The starting design is an 82-residue helical minibinder, and the prediction finds no settled way for it to sit on its target, a bacterial Rieske domain-containing protein. Every structure and every effect on binding described here is computed, not measured.

Target sequence: MSETWHRVAAAADIPEGRMQGFEIDGRDVVVCNSREGWFALDNVCTHAYARMHEGRLRGCRLICPLHGASFDVRDGSVLGAPATTPLATYPVRVVDGQVEVSLPSPAD

Starting design: RRYDGLLEELRRYRRRLRGGREFAQNMTSLFQAVTETEPDVSPQDLVEDFEFLLRANAGNPQRARILRQMLRIMRDWFRRNR

Predicted structure:
């Protein structure tokens, strides 16, 4: 097992339709409890410096607070301008009521 | 669709703008995308989303003016179409 899981929050602290930002190993990550389940993505919008957890989550659409760029939380793909670059995504799971996120090892 | 009339009113407002048309385009496109992909979205949810965007853009007077006017258009439309 080469992956590392980081416990970030109790699942009860992030109700459906809500999200929170976490700094994990120096990465800014947003964890979303969407209509289709839990997803984790980069927390910084690819279009402009804005933290995605400060925006809105509508179903599986993650909406940036500044310019309304939007992304599909399921795969990070761009759903709406002005963004053109997807958000990176990370595995997420709920174990014993706790949300855990897996980050890749540094590959530098 | 449920919000097609409102989308037309937002597009009409956008076409009248002399400055900030790109931002208004992005906001109108977001409105369209949310209402087309989320059939259960309520008028209250839509107002809350755009109020949040207004707060995030309050430091930009042109964007704030655009968002306030879009919110006024939305609220007026929701009242007429209960």
């Amino acid at each position: 097992m080469s992956e590392t899981w980081h416990r970030v929050a109790a699942a009860a602290d992030i109700p459906e339709g809500r999200m929170q930002g976490f700094e994990i190993d120096g990465r800014d990550v947003v964890v979303c409890n969407s209509r289709e389940g839990w997803f984790a993505l980069d927390n910084v919008c690819t279009h402009a410096y804005a933290r995605m957890h400060e925006g809105r989550l509508r179903g599986c659409r993650l909406i940036c607070p500044l310019h309304g760029a939007s992304f599909d939380v399921r795969d990070g793909s761009v759903l709406g301008a002005p963004a053109t670059t997807p958000l990176a995504t990370y595995p997420v799971r709920v174990v014993d009521g706790q949300v855990e996120v897996s980050l890749p090892s540094p590959a530098d | 669709r449920r919000y097609d009339g409102l989308l037309e009113e937002l597009r009409r407002y956008r076409r009248r703008l002399r400055g900030g048309r790109e931002f208004a385009q992005n906001m109108t496109s977001l409105f369209q995308a949310v209402t087309e992909t989320e059939p259960d979205v309520s008028p209250q949810d839509l107002v809350e989303d755009f109020e949040f965007l207004l707060r995030a853009n309050a430091g930009n007077p042109q964007r704030a003016r655009i968002l306030r006017q879009m919110l006024r258009i939305m609220r007026d439309w929701f009242r007429r179409n209960r």

Each new design is made from the reference, the best design so far, and compared with it. Substitutions are always in the binder, and target residues are marked as such.

What do A33M in helix 2 and D45E in helix 3 do, when neither Ala33 nor Asp45 has a reliable partner?

Result: The modelled interaction gets weaker. The binder still has no definite placement, so contacts cannot explain the loss.

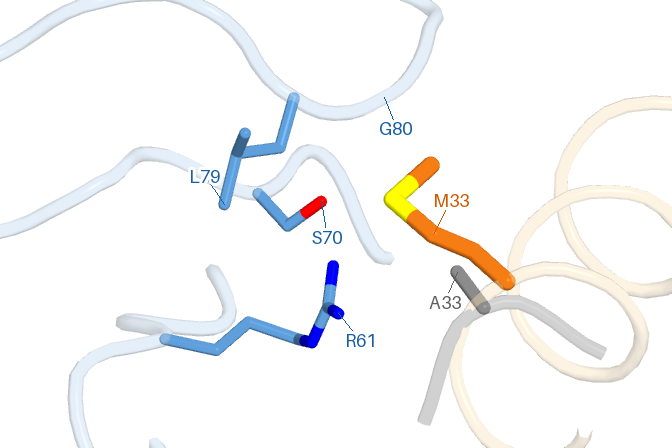
A33M near target Arg61, Ser70 and Leu79, with the old side chain gray, the new one orange and target residues blue. Here and below, any dashes link polar atoms that lie close in one sampled model; a bond that most other predictions lack is treated as absent in the text.

What about L30V in helix 2, V41A in the following loop, and E48I and L53K in helix 3, all at positions without defined contacts?

Result: This design comes out behind in the prediction. Its position is also uncertain, leaving the cause open.

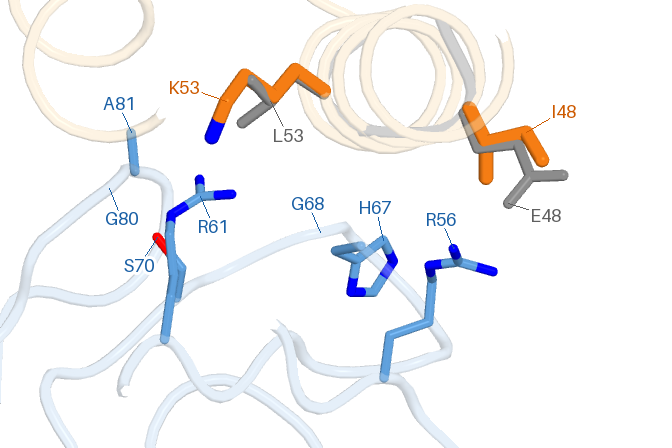
L53K and E48I with target Arg56, Arg61 and His67, the old binder overlaid on the new pose.

How does the unplaced starting design respond to A33F, V41L, D45S and, in helix 3, N57R?

Result: Predicted affinity decreases, and no dependable interface emerges to show why.

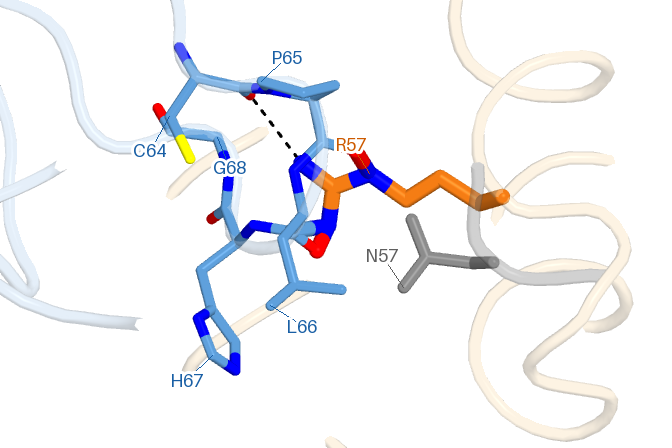
N57R beside target Pro65, Leu66 and His67.

What follows from L30M, V34I, A56L and N57L, which put hydrophobic side chains at helix 2 and helix 3 sites with no established partners?

Result: It is a predicted loss, again without trustworthy contacts to interpret. The starting design remains the reference.

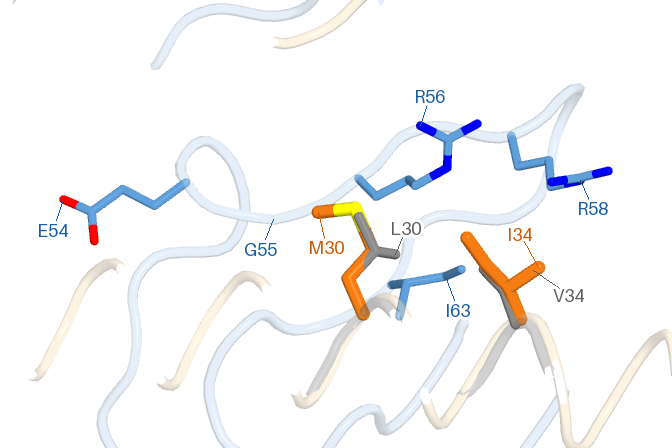
L30M and V34I with target Arg56, Arg58 and Ile63, the old binder overlaid on the new pose.

What happens when D45E is paired with M27L in helix 2, where Met27 likewise has no assignable contact?

Result: The predicted gain is large, and this design becomes the reference. The binder now has a defined position, with Glu45 resting against target Arg58, while Leu27 makes no lasting target contact. The longer acid may reach that arginine more easily. However, D45E also appeared in a losing design alongside A33M, so it cannot take the credit alone.

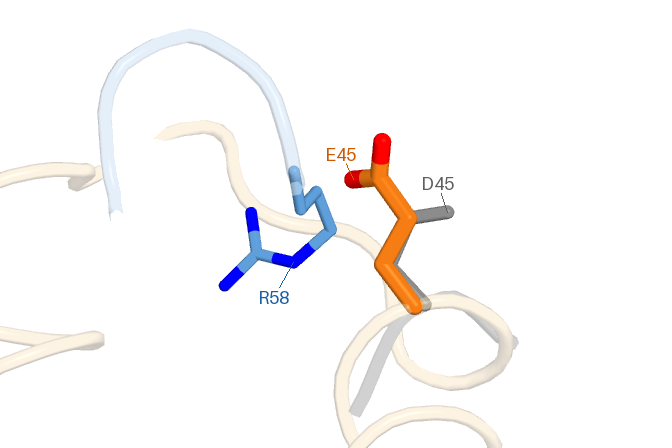
D45E beside target Arg58, the old binder overlaid on the new pose.

In helix 2, Asn26 now lies against target Pro82, and Ala33 grazes target Arg61, Leu79 and Gly80. What do N26S and A33S change?

Result: Predicted affinity increases, and both serines carry into the new reference. Ser26 keeps the contact with target Pro82, meets target His67 and hydrogen-bonds to its backbone. Ser33 hydrogen-bonds to target Arg61 through both backbone and side chain, and to the backbone of target Leu79. Small hydroxyl groups probably suit these spots because they add polar contacts with little bulk.

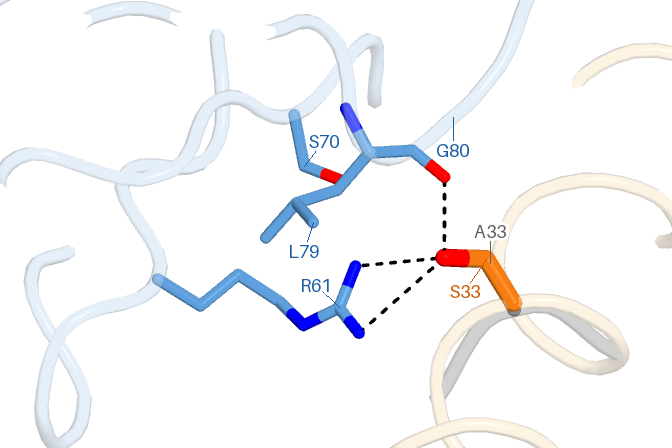
A33S among target Arg61, Ser70, Leu79 and Gly80.

Ser26 bonds to target His67, and Asp49 forms salt bridges with target Arg56 and Arg58. Phe52 covers target Gly55, Arg56 and Pro65, while Leu53 touches target Pro65 and Gly68. How do S26K, D49K, F52L and L53V fare?

Result: The design is a far poorer predicted binder, with no reliable placement. Lysine at 49 would face two positive charges, and the smaller residues at 52 and 53 may leave gaps.

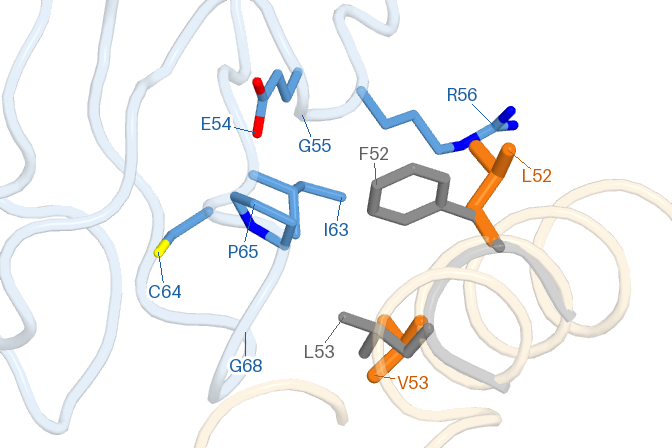
F52L and L53V near target Arg56, Pro65 and Gly68, overlaid on the reference pose.

What if D49N and L53P replace just the acid between those arginines and the leucine on target Pro65?

Result: The modelled interaction gets much weaker and the binder's position becomes uncertain. Asparagine lacks the charge for a salt bridge and proline can distort a helix, so either could be responsible.

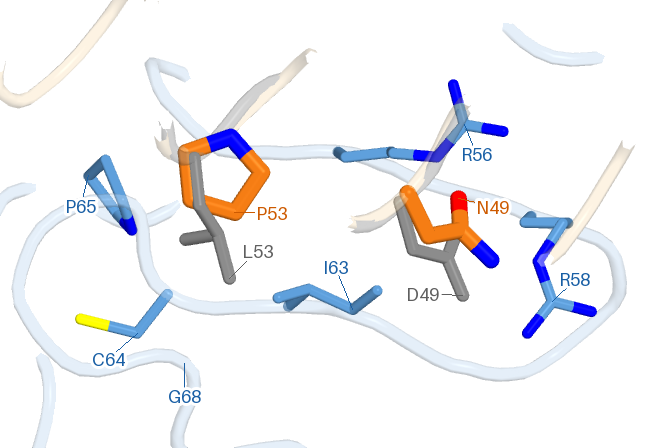
D49N and L53P near target Arg56, Arg58 and Pro65, overlaid on the reference pose.

Beyond Ser26 on target His67, Leu30 skims target Arg61, Ile63, Gly68 and Ser70. Thr37 hydrogen-bonds to target Arg61, and loop residue Glu38 pairs with target Arg58 and Arg61. What is the effect of S26E, L30F, T37D and E38Y?

Result: A large predicted loss follows, with no clear docking arrangement. Tyr38 cannot form the salt bridges, and acids added elsewhere apparently do not compensate, though any of the four changes may contribute.

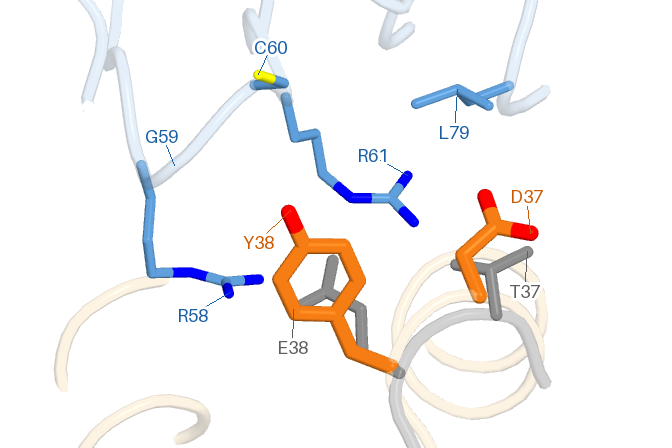
E38Y and T37D near target Arg58 and Arg61, overlaid on the reference pose.

Glu45 leans on target Arg58, and Phe52 on target Gly55, Arg56 and Pro65. Where do E45R and F52W take the design?

Result: It falls far behind in the prediction and loses its defined position. Arg45 may repel target Arg58, and tryptophan may be too large for the phenylalanine's site.

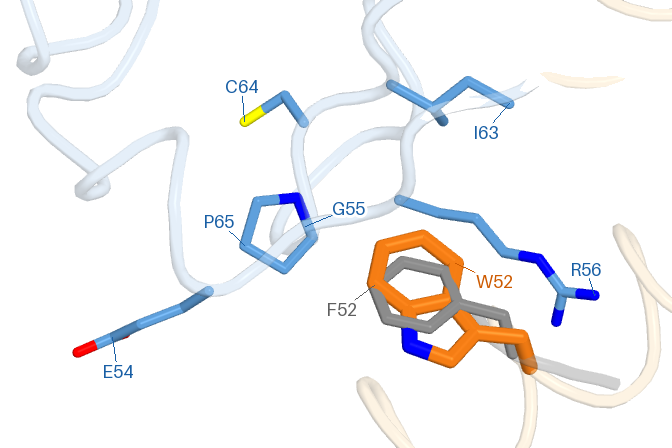
F52W beside target Gly55, Arg56 and Pro65.

Glu38 forms salt bridges with target Arg58 and Arg61, as Glu48 does with target Arg56. What comes of E38Q and E48K?

Result: Predicted affinity decreases sharply, and the binder cannot be placed reliably. Neutralizing one acid and reversing the other probably spoils the charge match with this arginine-rich surface.

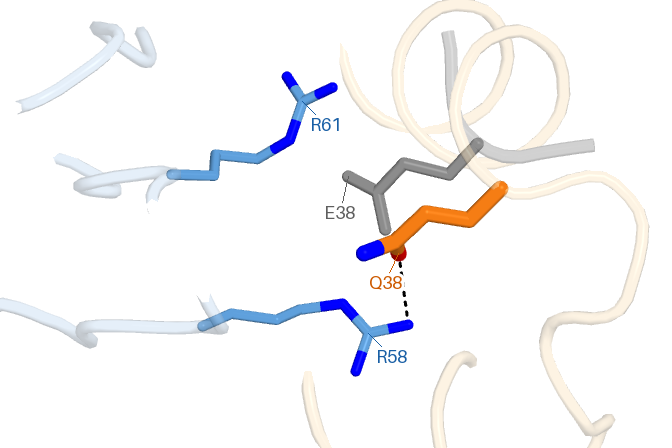
E38Q beside target Arg58 and Arg61.

Leu30 only brushes the surface around target Ile63 and Gly68, while binder Arg63, in helix 4, hydrogen-bonds to target His67 and lies against it. How do L30K and R63K compare?

Result: The modelled interaction is much weaker, although the binder stays docked. Lys30 contacts target Gly68, but Lys63 hardly reaches target His67. Ser26 also loses its hold on that histidine, and Ser33 its backbone hydrogen bond to target Arg61. Lysine may lack arginine's reach at 63, or Lys30 may shift helix 2.

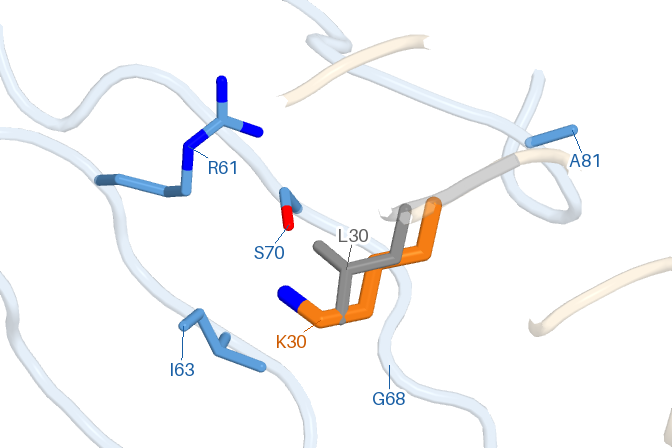
L30K among target Arg61, Ile63 and Gly68.

Asp49 pairs with target Arg56 and Arg58, and Phe52 rests on target Pro65. What do D49E and F52L do?

Result: They give a large predicted loss and an unresolved interface. Charge and hydrophobic character are both preserved, which suggests that length or shape matters at one or both positions.

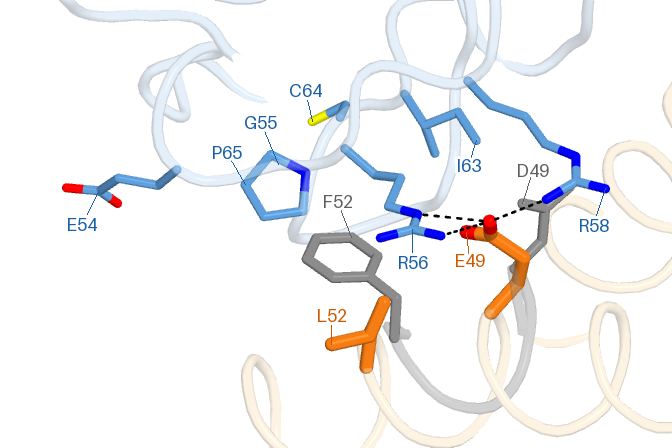
D49E and F52L near target Arg56, Arg58 and Pro65.

Asn57 hydrogen-bonds to the backbone of target Pro65 and Leu66, close to the target surface met by Ser26, Leu30 and Phe52. What happens with S26T, L30V, F52I and N57D?

Result: This is a much poorer predicted binder, lacking a settled position. Aspartate cannot donate hydrogen bonds as asparagine does, and three added beta-branched residues may strain the helices.

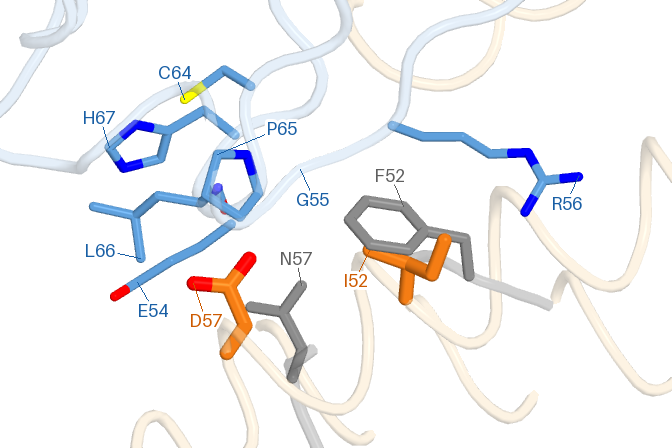
F52I and N57D near target Arg56, Pro65 and Leu66.

Val41 lightly touches target Arg58, Asp49 pairs with it, and binder Leu53 and Ala56 sit on target Pro65. How does the design respond to V41I, D49E, L53Y and A56D?

Result: Predicted affinity drops steeply, and no dependable contacts remain. Pressing a charged Asp56 against the nonpolar proline is one plausible cause among several.

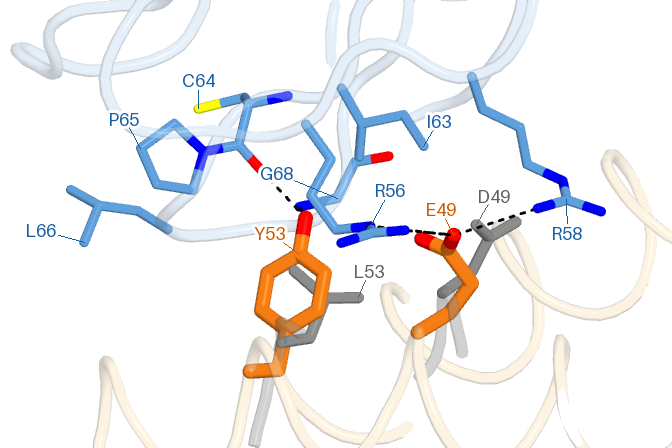
L53Y and D49E near target Arg56, Arg58 and Pro65.

With Leu53 on target Pro65 and Gly68, and binder Arg63 bonded to target His67, what do L53Y and R63L bring?

Result: The design comes out far behind in the prediction. Tyr53 does contact target Ile63, Pro65, Leu66 and Gly68, with hydrogen bonds to the backbone of target Cys64 and Gly68, and Leu30 settles against target Ile63. But binder Leu63 has no lasting partner, and Phe23, Ser26 and Asp49 lose their packing against target His67, Pro82 and Ile63, respectively. These losses may outweigh the tyrosine's new contacts.

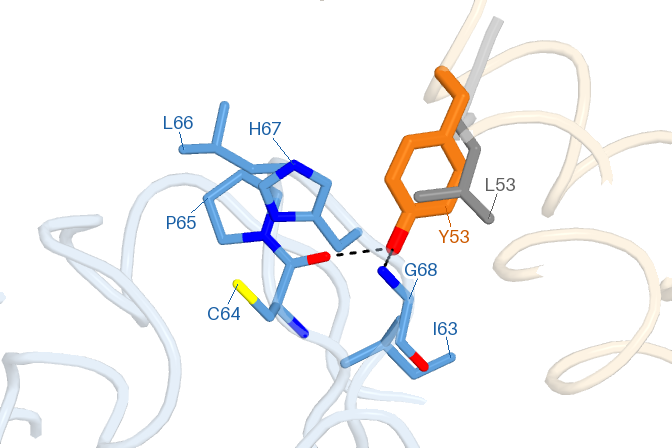
L53Y among target Ile63, Cys64, Pro65 and Gly68.

Phe23 and Ser26 touch target His67, Glu38 pairs with target Arg58 and Arg61, and Asn57 bonds to the target backbone. What about F23Y, S26N, E38Q and N57Y?

Result: The predicted loss is large, and the placement becomes unclear. Giving up the Glu38 charge, the Asn57 amide and the Ser26 hydroxyl probably removes several polar anchors at once. The design with Ser26 and Ser33 is still the reference.

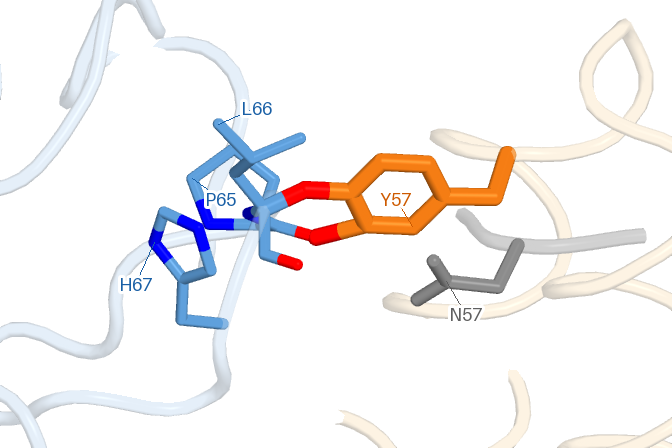
N57Y beside target Pro65, Leu66 and His67.

Leu6, in helix 1, and Leu27 have no persistent target partner, Ser29 meets target Ala81, and Leu30 skims the patch around target Ile63. What follows from L6A, L27M, S29D and L30H?

Result: The modelled interaction gets stronger, and all four substitutions are kept. His30 lies against target Ile63 and hydrogen-bonds to the backbone of target Gly68. The restored Met27 reaches target His67, Asp29 stays on target Ala81, and Ala6 has no regular contact. In exchange, Ser26 loses its hydrogen bond to target His67 and its contact with target Pro82, and Asp49 leaves target Ile63. Histidine may suit position 30 by combining a flat ring with a hydrogen-bond donor, but its contribution is not isolated.

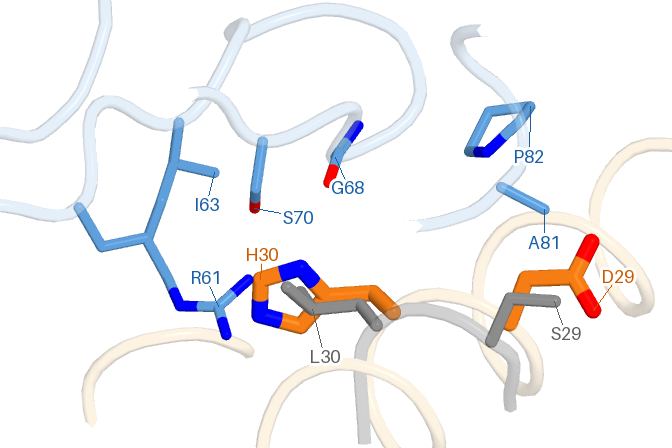
L30H and S29D near target Ile63, Gly68 and Ala81.

This last design is the best overall, a far better predicted binder than the start, with a confidently modelled interface. It differs from the start by L6A, N26S, S29D, L30H, A33S and D45E.

Final design: RRYDGALEELRRYRRRLRGGREFAQSMTDHFQSVTETEPDVSPQELVEDFEFLLRANAGNPQRARILRQMLRIMRDWFRRNR

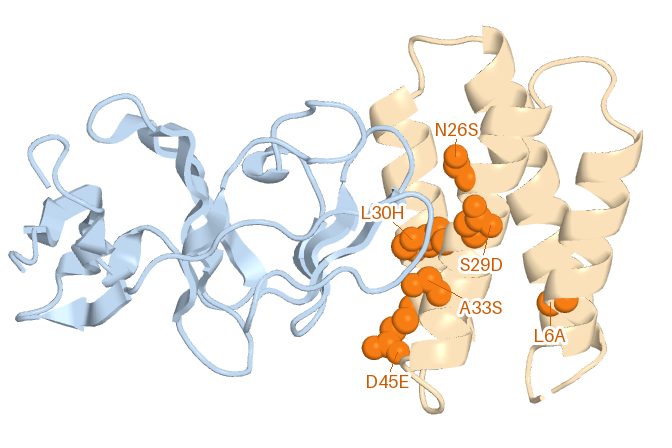
The final complex, with the target pale blue, the binder pale orange and side chains that differ from the start as orange spheres.

Against this target, the predictions favor acids facing the arginines: binder Glu38, Glu45, Glu48 and Asp49 opposite target Arg56, Arg58 and Arg61. Small hydroxyl side chains at binder 33 and 37 add hydrogen bonds to target Arg61, with Val34 packed alongside.

Around the target loop from Pro65 to Gly68, they favor closely fitted nonpolar residues, binder Phe52, Leu53 and Ala56, together with His30 and Asn57 to bond to the target backbone. Target His67 is best served by packing from binder Phe23, Ser26 and Met27 and a hydrogen bond from binder Arg63.

The predictions disfavor neutralizing or reversing the acids, resizing Phe52, putting proline in helix 3, and replacing binder Asn57 or Arg63. Because substitutions always came in groups, these preferences are inferred from combinations, and even changes that look conservative can bring a large predicted loss.